# A nanobody on a rhodanese-like domain: substitutions at the interface

The target is a rhodanese-like domain-containing protein from the Rickettsiales endosymbiont of *Stachyamoeba lipophora*, and the binder is a nanobody.

Target sequence: MYKILNRGDFVNNLHAQGDASCERIDNSVLSIEAFSKLQSDSKAILLDVRTQEEWQTIGSPDLSSISRQAVKISWRRSPDMEINPHFLDEIMHILNSKQPTIYVMCRSGARSFQASEFLKHHGFNAINIMDGFEGSTKGQGWKNSNLPWGL

Starting nanobody: QVQLQESGGGLVQAGGSLRLSCAASGTGFSILSMGWYRQAPGKERELVASITSSGSAVYADSVKGRFTISRDNAKNTVYLQMNSLKPEDTAVYYCAVLVIYLSNGDIIRRYWGQGTQVTVSS

Every structure and binding effect described here is computed; none has been measured at the bench. Residues are numbered sequentially along each chain, not by an antibody scheme.

## The site

The nanobody sits on a mostly helical surface of the target. Leu88, Met92, Phe113 and Phe118 give it a greasy character, extended by Trp75 and Ile83 from loops. Around them lie polar and charged groups: Arg76, Asp89, Gln114, Glu117, His121 and His122.

In the starting complex, binder Leu32 (CDR1) packs on target Trp75 and Ile83. Binder Val58 (CDR2) covers target Leu88 and Met92, while binder Leu98 and Ile108 (CDR3) lie over the helix carrying Phe113 to His121. Binder Ser33, Tyr37 and Ser50 hydrogen-bond around target Lys120 to His122.

## I100L

The modeled complex suggests that I100L, in CDR3, tightens binding to the target relative to the starting design. Binder Ile100 makes only light contact with target Arg76, Ile83 and Gln114; Leu100 grazes Arg76 and Gln114 alone, and the pose shifts. Both side chains are hydrophobic and equal in size, so these contacts do not explain the gain. I100L joins the baseline.

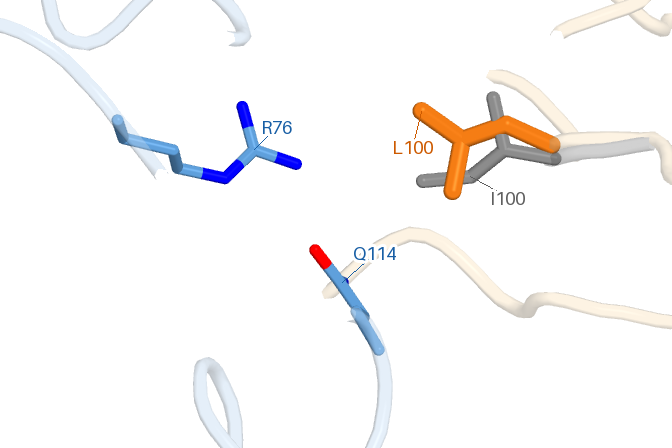
Close-up of I100L near target Arg76 and Gln114, with the old side chain gray, the new one orange, the target's residues blue, and the old binder laid onto the new pose. These views use one predicted model apiece and draw its polar contacts as dashes; the discussion ignores those that don't recur across predictions.

## R110T

Should R110T, late in CDR3, be adopted, the prediction is that the target will be held equally tightly. Binder Arg110 packs on target His121, which Thr110 only brushes. As the pose shifts, the backbone of binder Ala96 gains a hydrogen bond to that same histidine, which may offset the lost packing. The baseline stays as it was.

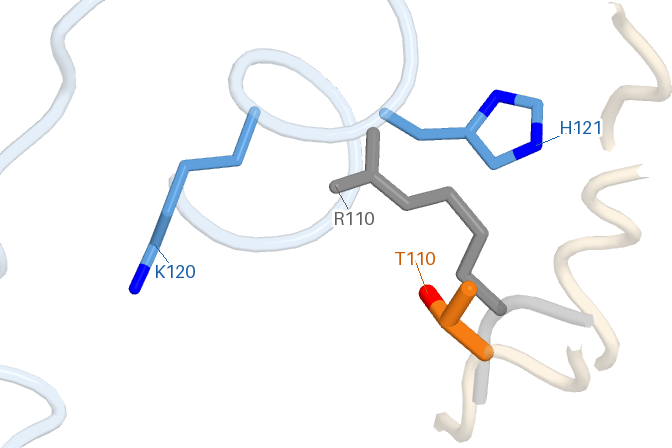
Close-up of R110T beside target Lys120 and His121.

## A96T/Y101F

Predicted binding strength for the A96T/Y101F variant seems higher than for the baseline. Both positions are in CDR3. Binder Ala96 lightly touches target His121, whereas Thr96 packs on it and hydrogen-bonds to it. Residue 101 has no lasting target contact as Tyr or Phe. The pose shifts, and binder Leu47 loses its packing on target His122. Threonine's added hydroxyl probably suits the polar histidine, but no variant separates the two substitutions. Both are carried forward.

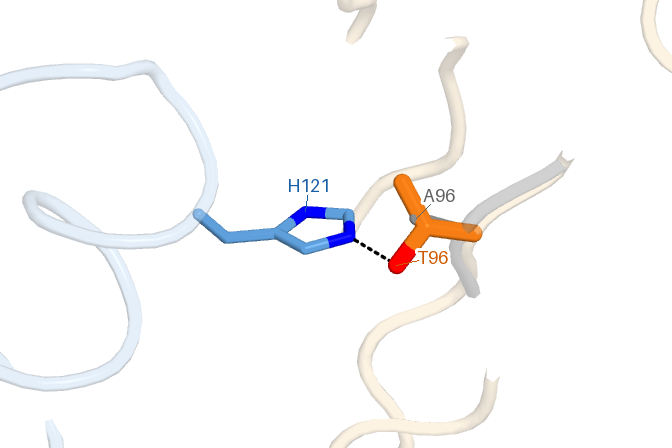
Close-up of A96T at target His121, with the old binder laid onto the new pose.

## L32W/T96S

Note: L32W/T96S is expected to weaken the complex with the target, and by a large margin. In the baseline, binder Leu32 (CDR1) packs on target Trp75, Ile83 and Phe118. Trp32 keeps the first two but exchanges Phe118 for Gln114. In CDR3, Ser96 still hydrogen-bonds to target His121, now through its backbone as well, but no longer packs on it. Tryptophan's bulk may fit this pocket poorly, though the pair cannot be untangled. The baseline is unchanged.

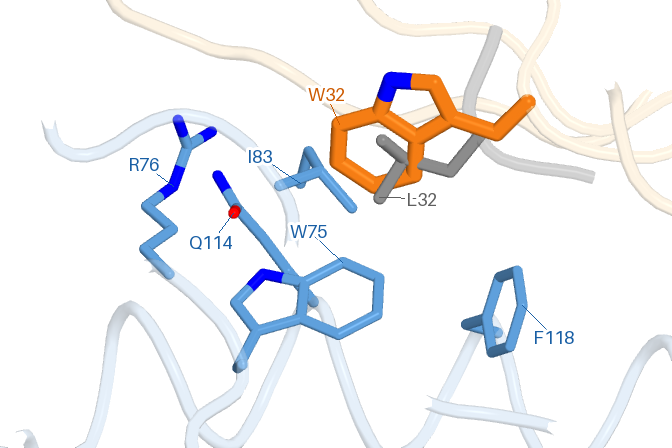
Close-up of L32W among target Trp75, Arg76, Ile83, Gln114 and Phe118.

## R109M/R110Q

The R109M/R110Q variant's predicted binding to the target underperforms the baseline. Neither Arg109 nor Met109 keeps a lasting contact with the target, and Gln110 packs on target His121 just as Arg110 does. The visible loss is elsewhere in CDR3: with a shifted pose, binder Ile108 no longer packs on target Glu117. That is a thin explanation, and the two substitutions are not separated. Neither is kept.

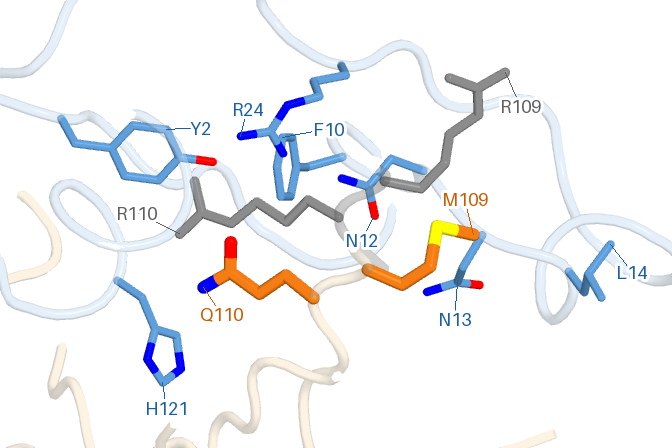
Close-up of R110Q and R109M, with target Tyr2, Phe10, Asn12, Asn13, Leu14, Arg24 and His121 drawn.

## S50H/Y111D

The modeled complex suggests that S50H/Y111D, versus the baseline, loosens binding to the target severely. Binder Ser50 (CDR2) packs on target His122 and hydrogen-bonds to it; His50 only packs. Binder Tyr111 (CDR3) packs on target Ala20, while Asp111 finds no lasting contact.

The pose shifts. Binder Leu100 gains packing on target Ile83, Ile108 gains Phe118, and the Arg110 side chain bonds to the backbone of His121. Against that, binder Ser33 loses its hydrogen bond to target His121, and Tyr37 loses those to the backbone of Lys120 and His121. The larger histidine may disturb this polar network, but Y111D could contribute too. The baseline stands.

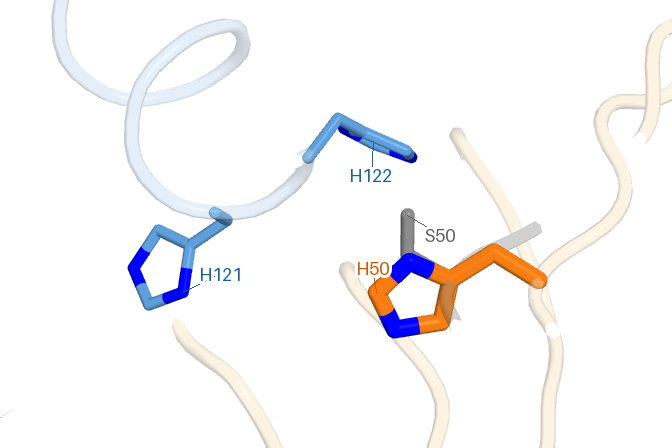
Close-up of S50H beside target His121 and His122.

## I51V

Should I51V, in CDR2, be adopted, the target is predicted to be held equally tightly. Ile51 and Val51 both touch target His122 only lightly, and binder Ser56 gains packing on target Leu88. Trimming one hydrophobic side chain to a slightly smaller one probably matters little where contact is so slight. The baseline keeps Ile51.

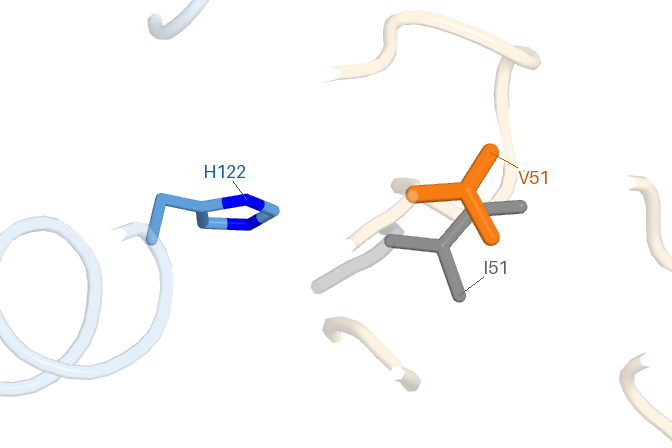
Close-up of I51V near target His122.

## V58S/Y111M

Predicted binding strength for the V58S/Y111M variant seems far lower than for the baseline. Binder Val58, in CDR2, packs on target Leu88 and Met92. Ser58 gives up both and instead hydrogen-bonds through its side chain to the backbone of His122. In CDR3, Tyr111 loses its packing on target Ala20, and Met111 just grazes Asp9. The pose shifts. A small polar serine is likely a poor cover for Leu88 and Met92, although Y111M may share the blame. Neither substitution is retained.

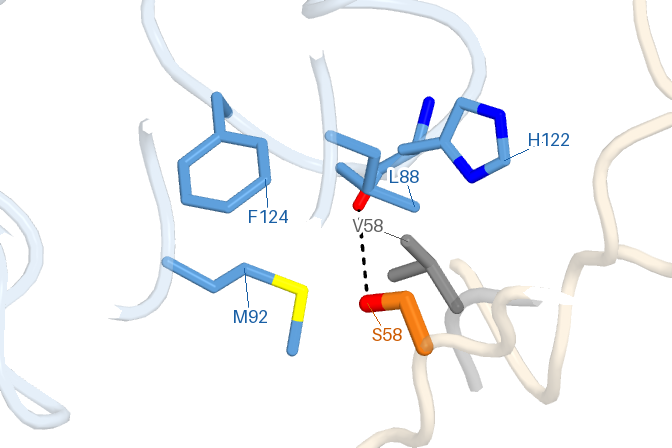
Close-up of V58S with target Leu88, Met92, His122 and Phe124.

## I108T

Note: I108T is expected to weaken the complex with the target. Binder Ile108, in CDR3, packs on target Phe113, Gln114 and Glu117; Thr108 keeps only Gln114. Binder Leu98 gains packing on target Glu117, but binder Thr96 loses its hydrogen bond to His121. Being smaller and more polar, threonine probably covers this helix less well. Here a single substitution carries the whole effect. Ile108 stays.

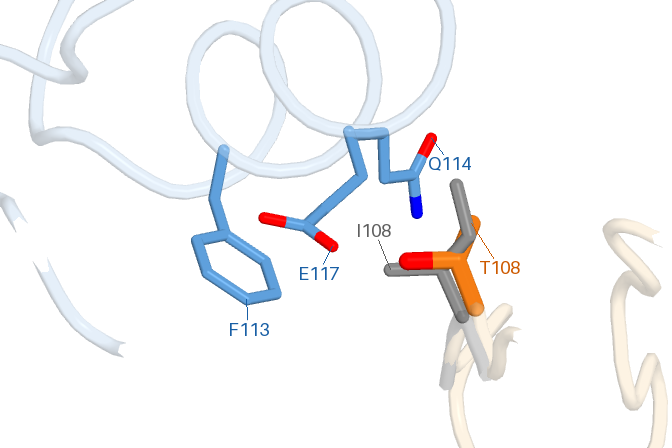
Close-up of I108T over target Phe113, Gln114 and Glu117.

## L98Y/D106G

The L98Y/D106G variant's binding to the target is predicted to fall far short of the baseline's. In that baseline, binder Leu98 packs on target Phe118 and His121, while binder Asp106 forms a salt bridge with target Arg76 and a backbone hydrogen bond to Gln114. The variant cannot be placed reliably on the target, so its new contacts are not interpretable. Glycine has no charge to pair with Arg76, a plausible part of the loss, but the effect of L98Y is not isolated. The baseline is retained.

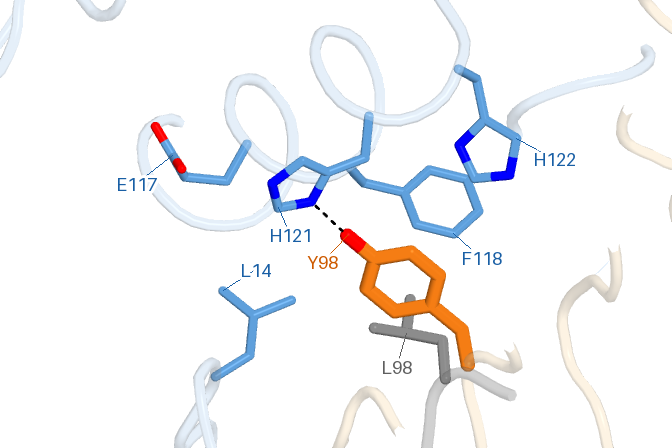
Close-up of L98Y, with target Leu14, Glu117, Phe118, His121 and His122 drawn.

## T96S/I108S

The modeled complex suggests that T96S/I108S, both in CDR3, loosens binding to the target compared with the baseline. Ser96 hydrogen-bonds to target His121 through backbone and side chain but loses Thr96's packing. Ser108 only skims target Phe113 and Gln114 and leaves Glu117. The pose shifts; binder Leu47 gains packing on target His122, while Ser33 loses its hydrogen bond there. Loss of hydrophobic cover at 108 is a likely contributor, as I108T also weakens predicted binding. Neither serine is carried forward.

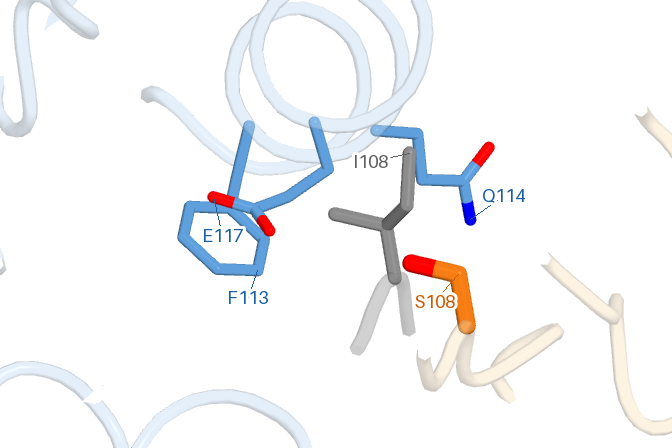
Close-up of I108S over target Phe113, Gln114 and Glu117.

## T52A/R110T

Should T52A/R110T be adopted, the target is predicted to be held more tightly. In CDR2, binder Thr52 packs on target Leu88 and Phe118; Ala52 keeps Phe118. In CDR3, Arg110 packs on target His121, while Thr110 lightly touches Glu117 and His121. The pose shifts: binder Ser56 picks up packing on Leu88, but Ser33 loses its hydrogen bond to His122 and Ser54 its bond to the backbone of Pro85.

On balance these contacts do not explain the gain. R110T alone is neutral in an earlier background, which hints at T52A without proving it. Both enter the baseline.

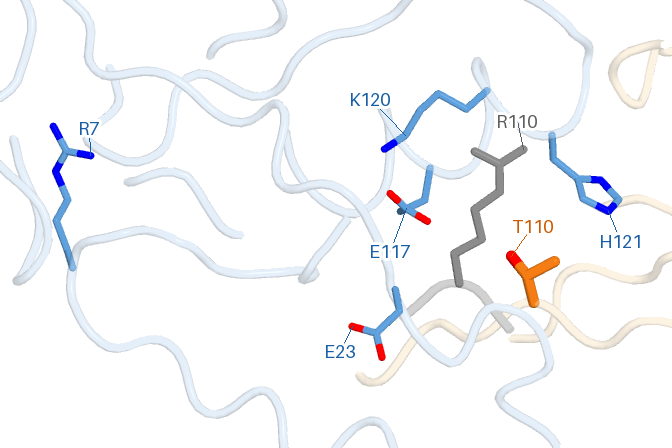
Close-up of R110T, with target Arg7, Glu23, Glu117, Lys120 and His121 drawn.

## L32I/S33D

Predicted binding strength for the L32I/S33D variant, both in CDR1, seems far lower than for the baseline. Binder Leu32 packs on target Trp75, Ile83 and Phe118; Ile32 keeps only Phe118. Ser33 hydrogen-bonds to target His121 and packs on His122, whereas Asp33 bonds to His122 and packs on Phe118, His121 and His122. With the pose shifted, binder Ala52 loses Phe118 and Ser56 loses Leu88. A negative charge against greasy Phe118 may be costly, but L32I changes at the same time. The baseline remains.

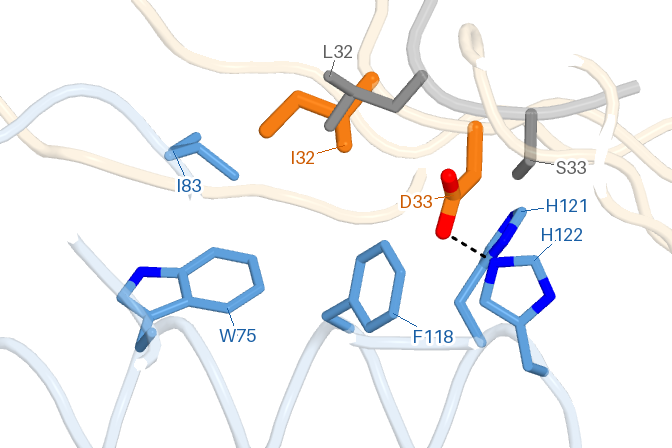
Close-up of S33D and L32I with target Trp75, Ile83, Phe118, His121 and His122.

## L32I/L98K

Note: L32I/L98K is expected to weaken the complex with the target greatly. The baseline's Leu32 packs on target Trp75, Ile83 and Phe118, and its Leu98 on Glu117, Phe118 and His121. For the variant, the prediction settles on no dependable arrangement, so contacts for Ile32 and Lys98 cannot be compared. Lysine could in principle attract Glu117, yet its charge probably suits Phe118 badly. Neither substitution is accepted.

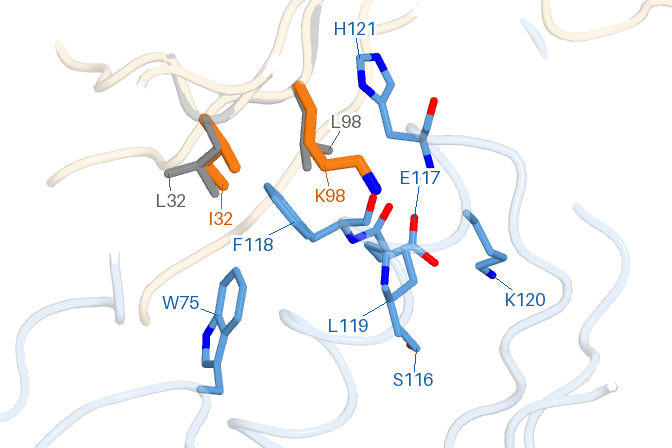
Close-up of L32I and L98K laid onto the earlier design's pose, with target Trp75, Ser116, Glu117, Phe118, Leu119, Lys120 and His121.

## S33A/L98F

The S33A/L98F variant's predicted binding to the target underperforms the baseline. Phe98 still packs on target Glu117, Phe118 and His121. Ala33 packs on Phe118 and His122 but loses serine's hydrogen bond to His121, which it has no side-chain polar group to make.

The pose shifts as well. Binder Ala52 trades target Phe118 for Leu88, Val58 gains Phe124, Ser56 loses Leu88, and Thr96 no longer packs on His121. The missing hydrogen bond may explain part of the drop, with L98F unresolved. The baseline is unaltered.

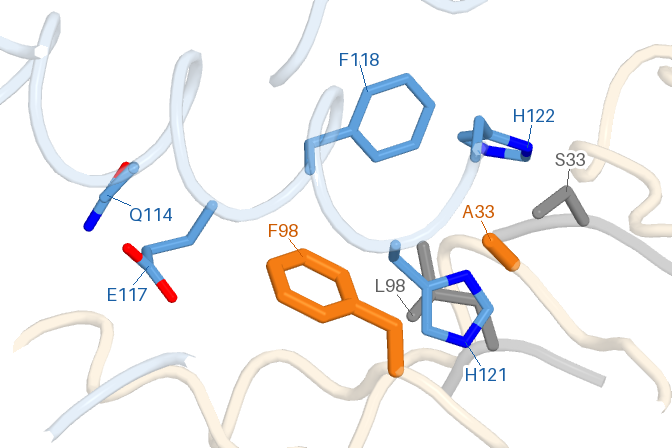
Close-up of L98F and S33A with target Gln114, Glu117, Phe118, His121 and His122.

## A52G/I108F

The modeled complex suggests that A52G/I108F, versus the baseline, loosens binding to the target by a wide margin. Binder Ala52 packs on target Phe118; Gly52 only brushes Leu88 and His122. Phe108 keeps Gln114 but swaps Phe113 and Glu117 for Trp75 and Ile83.

In the shifted pose, binder Val58 gains target Phe124 and the Leu98 backbone bonds to His121. Binder Leu32 loses Trp75, however, and Asp106 its backbone hydrogen bond to Gln114. The larger phenylalanine may displace Leu32 from Trp75, though A52G also removes contact. Neither is carried forward.

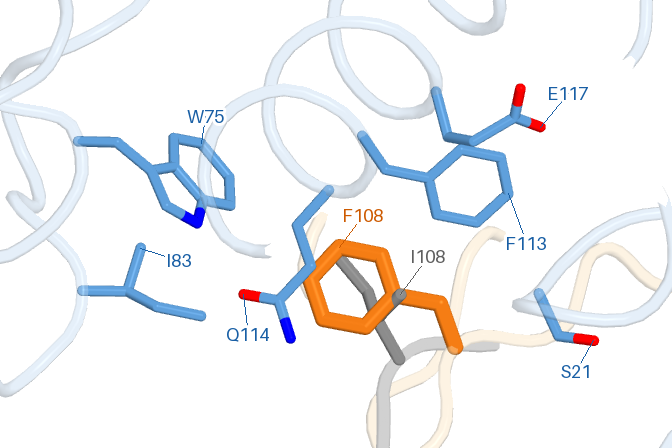
Close-up of I108F with target Ser21, Trp75, Ile83, Phe113, Gln114 and Glu117.

## The best design

The best design is the T52A/R110T variant, which also carries I100L, A96T and Y101F. It is predicted to bind far more tightly than the starting nanobody.

Final nanobody: QVQLQESGGGLVQAGGSLRLSCAASGTGFSILSMGWYRQAPGKERELVASIASSGSAVYADSVKGRFTISRDNAKNTVYLQMNSLKPEDTAVYYCTVLVLFLSNGDIIRTYWGQGTQVTVSS

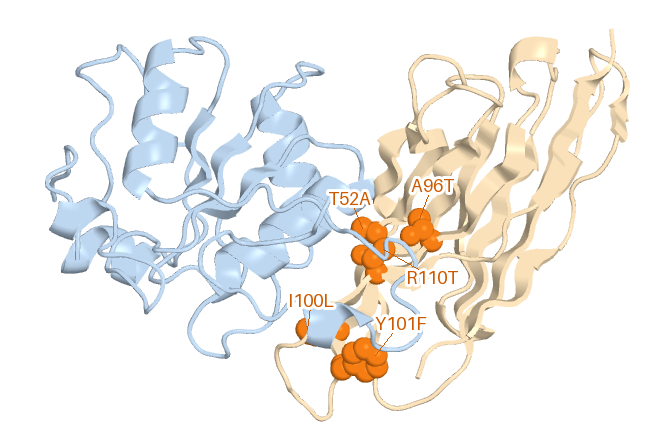
The whole final complex, target pale blue and binder pale orange, with side chains that differ from the start as orange spheres.

## What this target wants from a binder

The predictions favor a hydrophobic core with polar contacts around it. At binder position 108, isoleucine is the best choice tried: threonine alone weakens predicted binding, and variants carrying serine or phenylalanine there also do worse. Leucine at 32 and 98 and valine at 58 suit the greasy surface around target Trp75, Ile83, Leu88, Met92 and Phe118. Every variant that changes them loses ground, but always with a second substitution present.

Near target His121 and His122, small hydroxyl side chains look favorable: serine at 33 and 50, threonine at 96. Aspartate at 106 is worth keeping for its salt bridge with target Arg76. These preferences also rest on paired substitutions. Position 110 tolerates threonine, and alanine at 52 belongs to the best design, though its own contribution is unproven.

The predictions advise against polar replacements at 108 and, more tentatively, against polar or charged ones at 58 and 98, bulky tryptophan at 32, and loss of the acid at 106. Small changes at lightly touching positions are harder to foresee: I51V is neutral, while I100L helps for reasons the contacts do not reveal.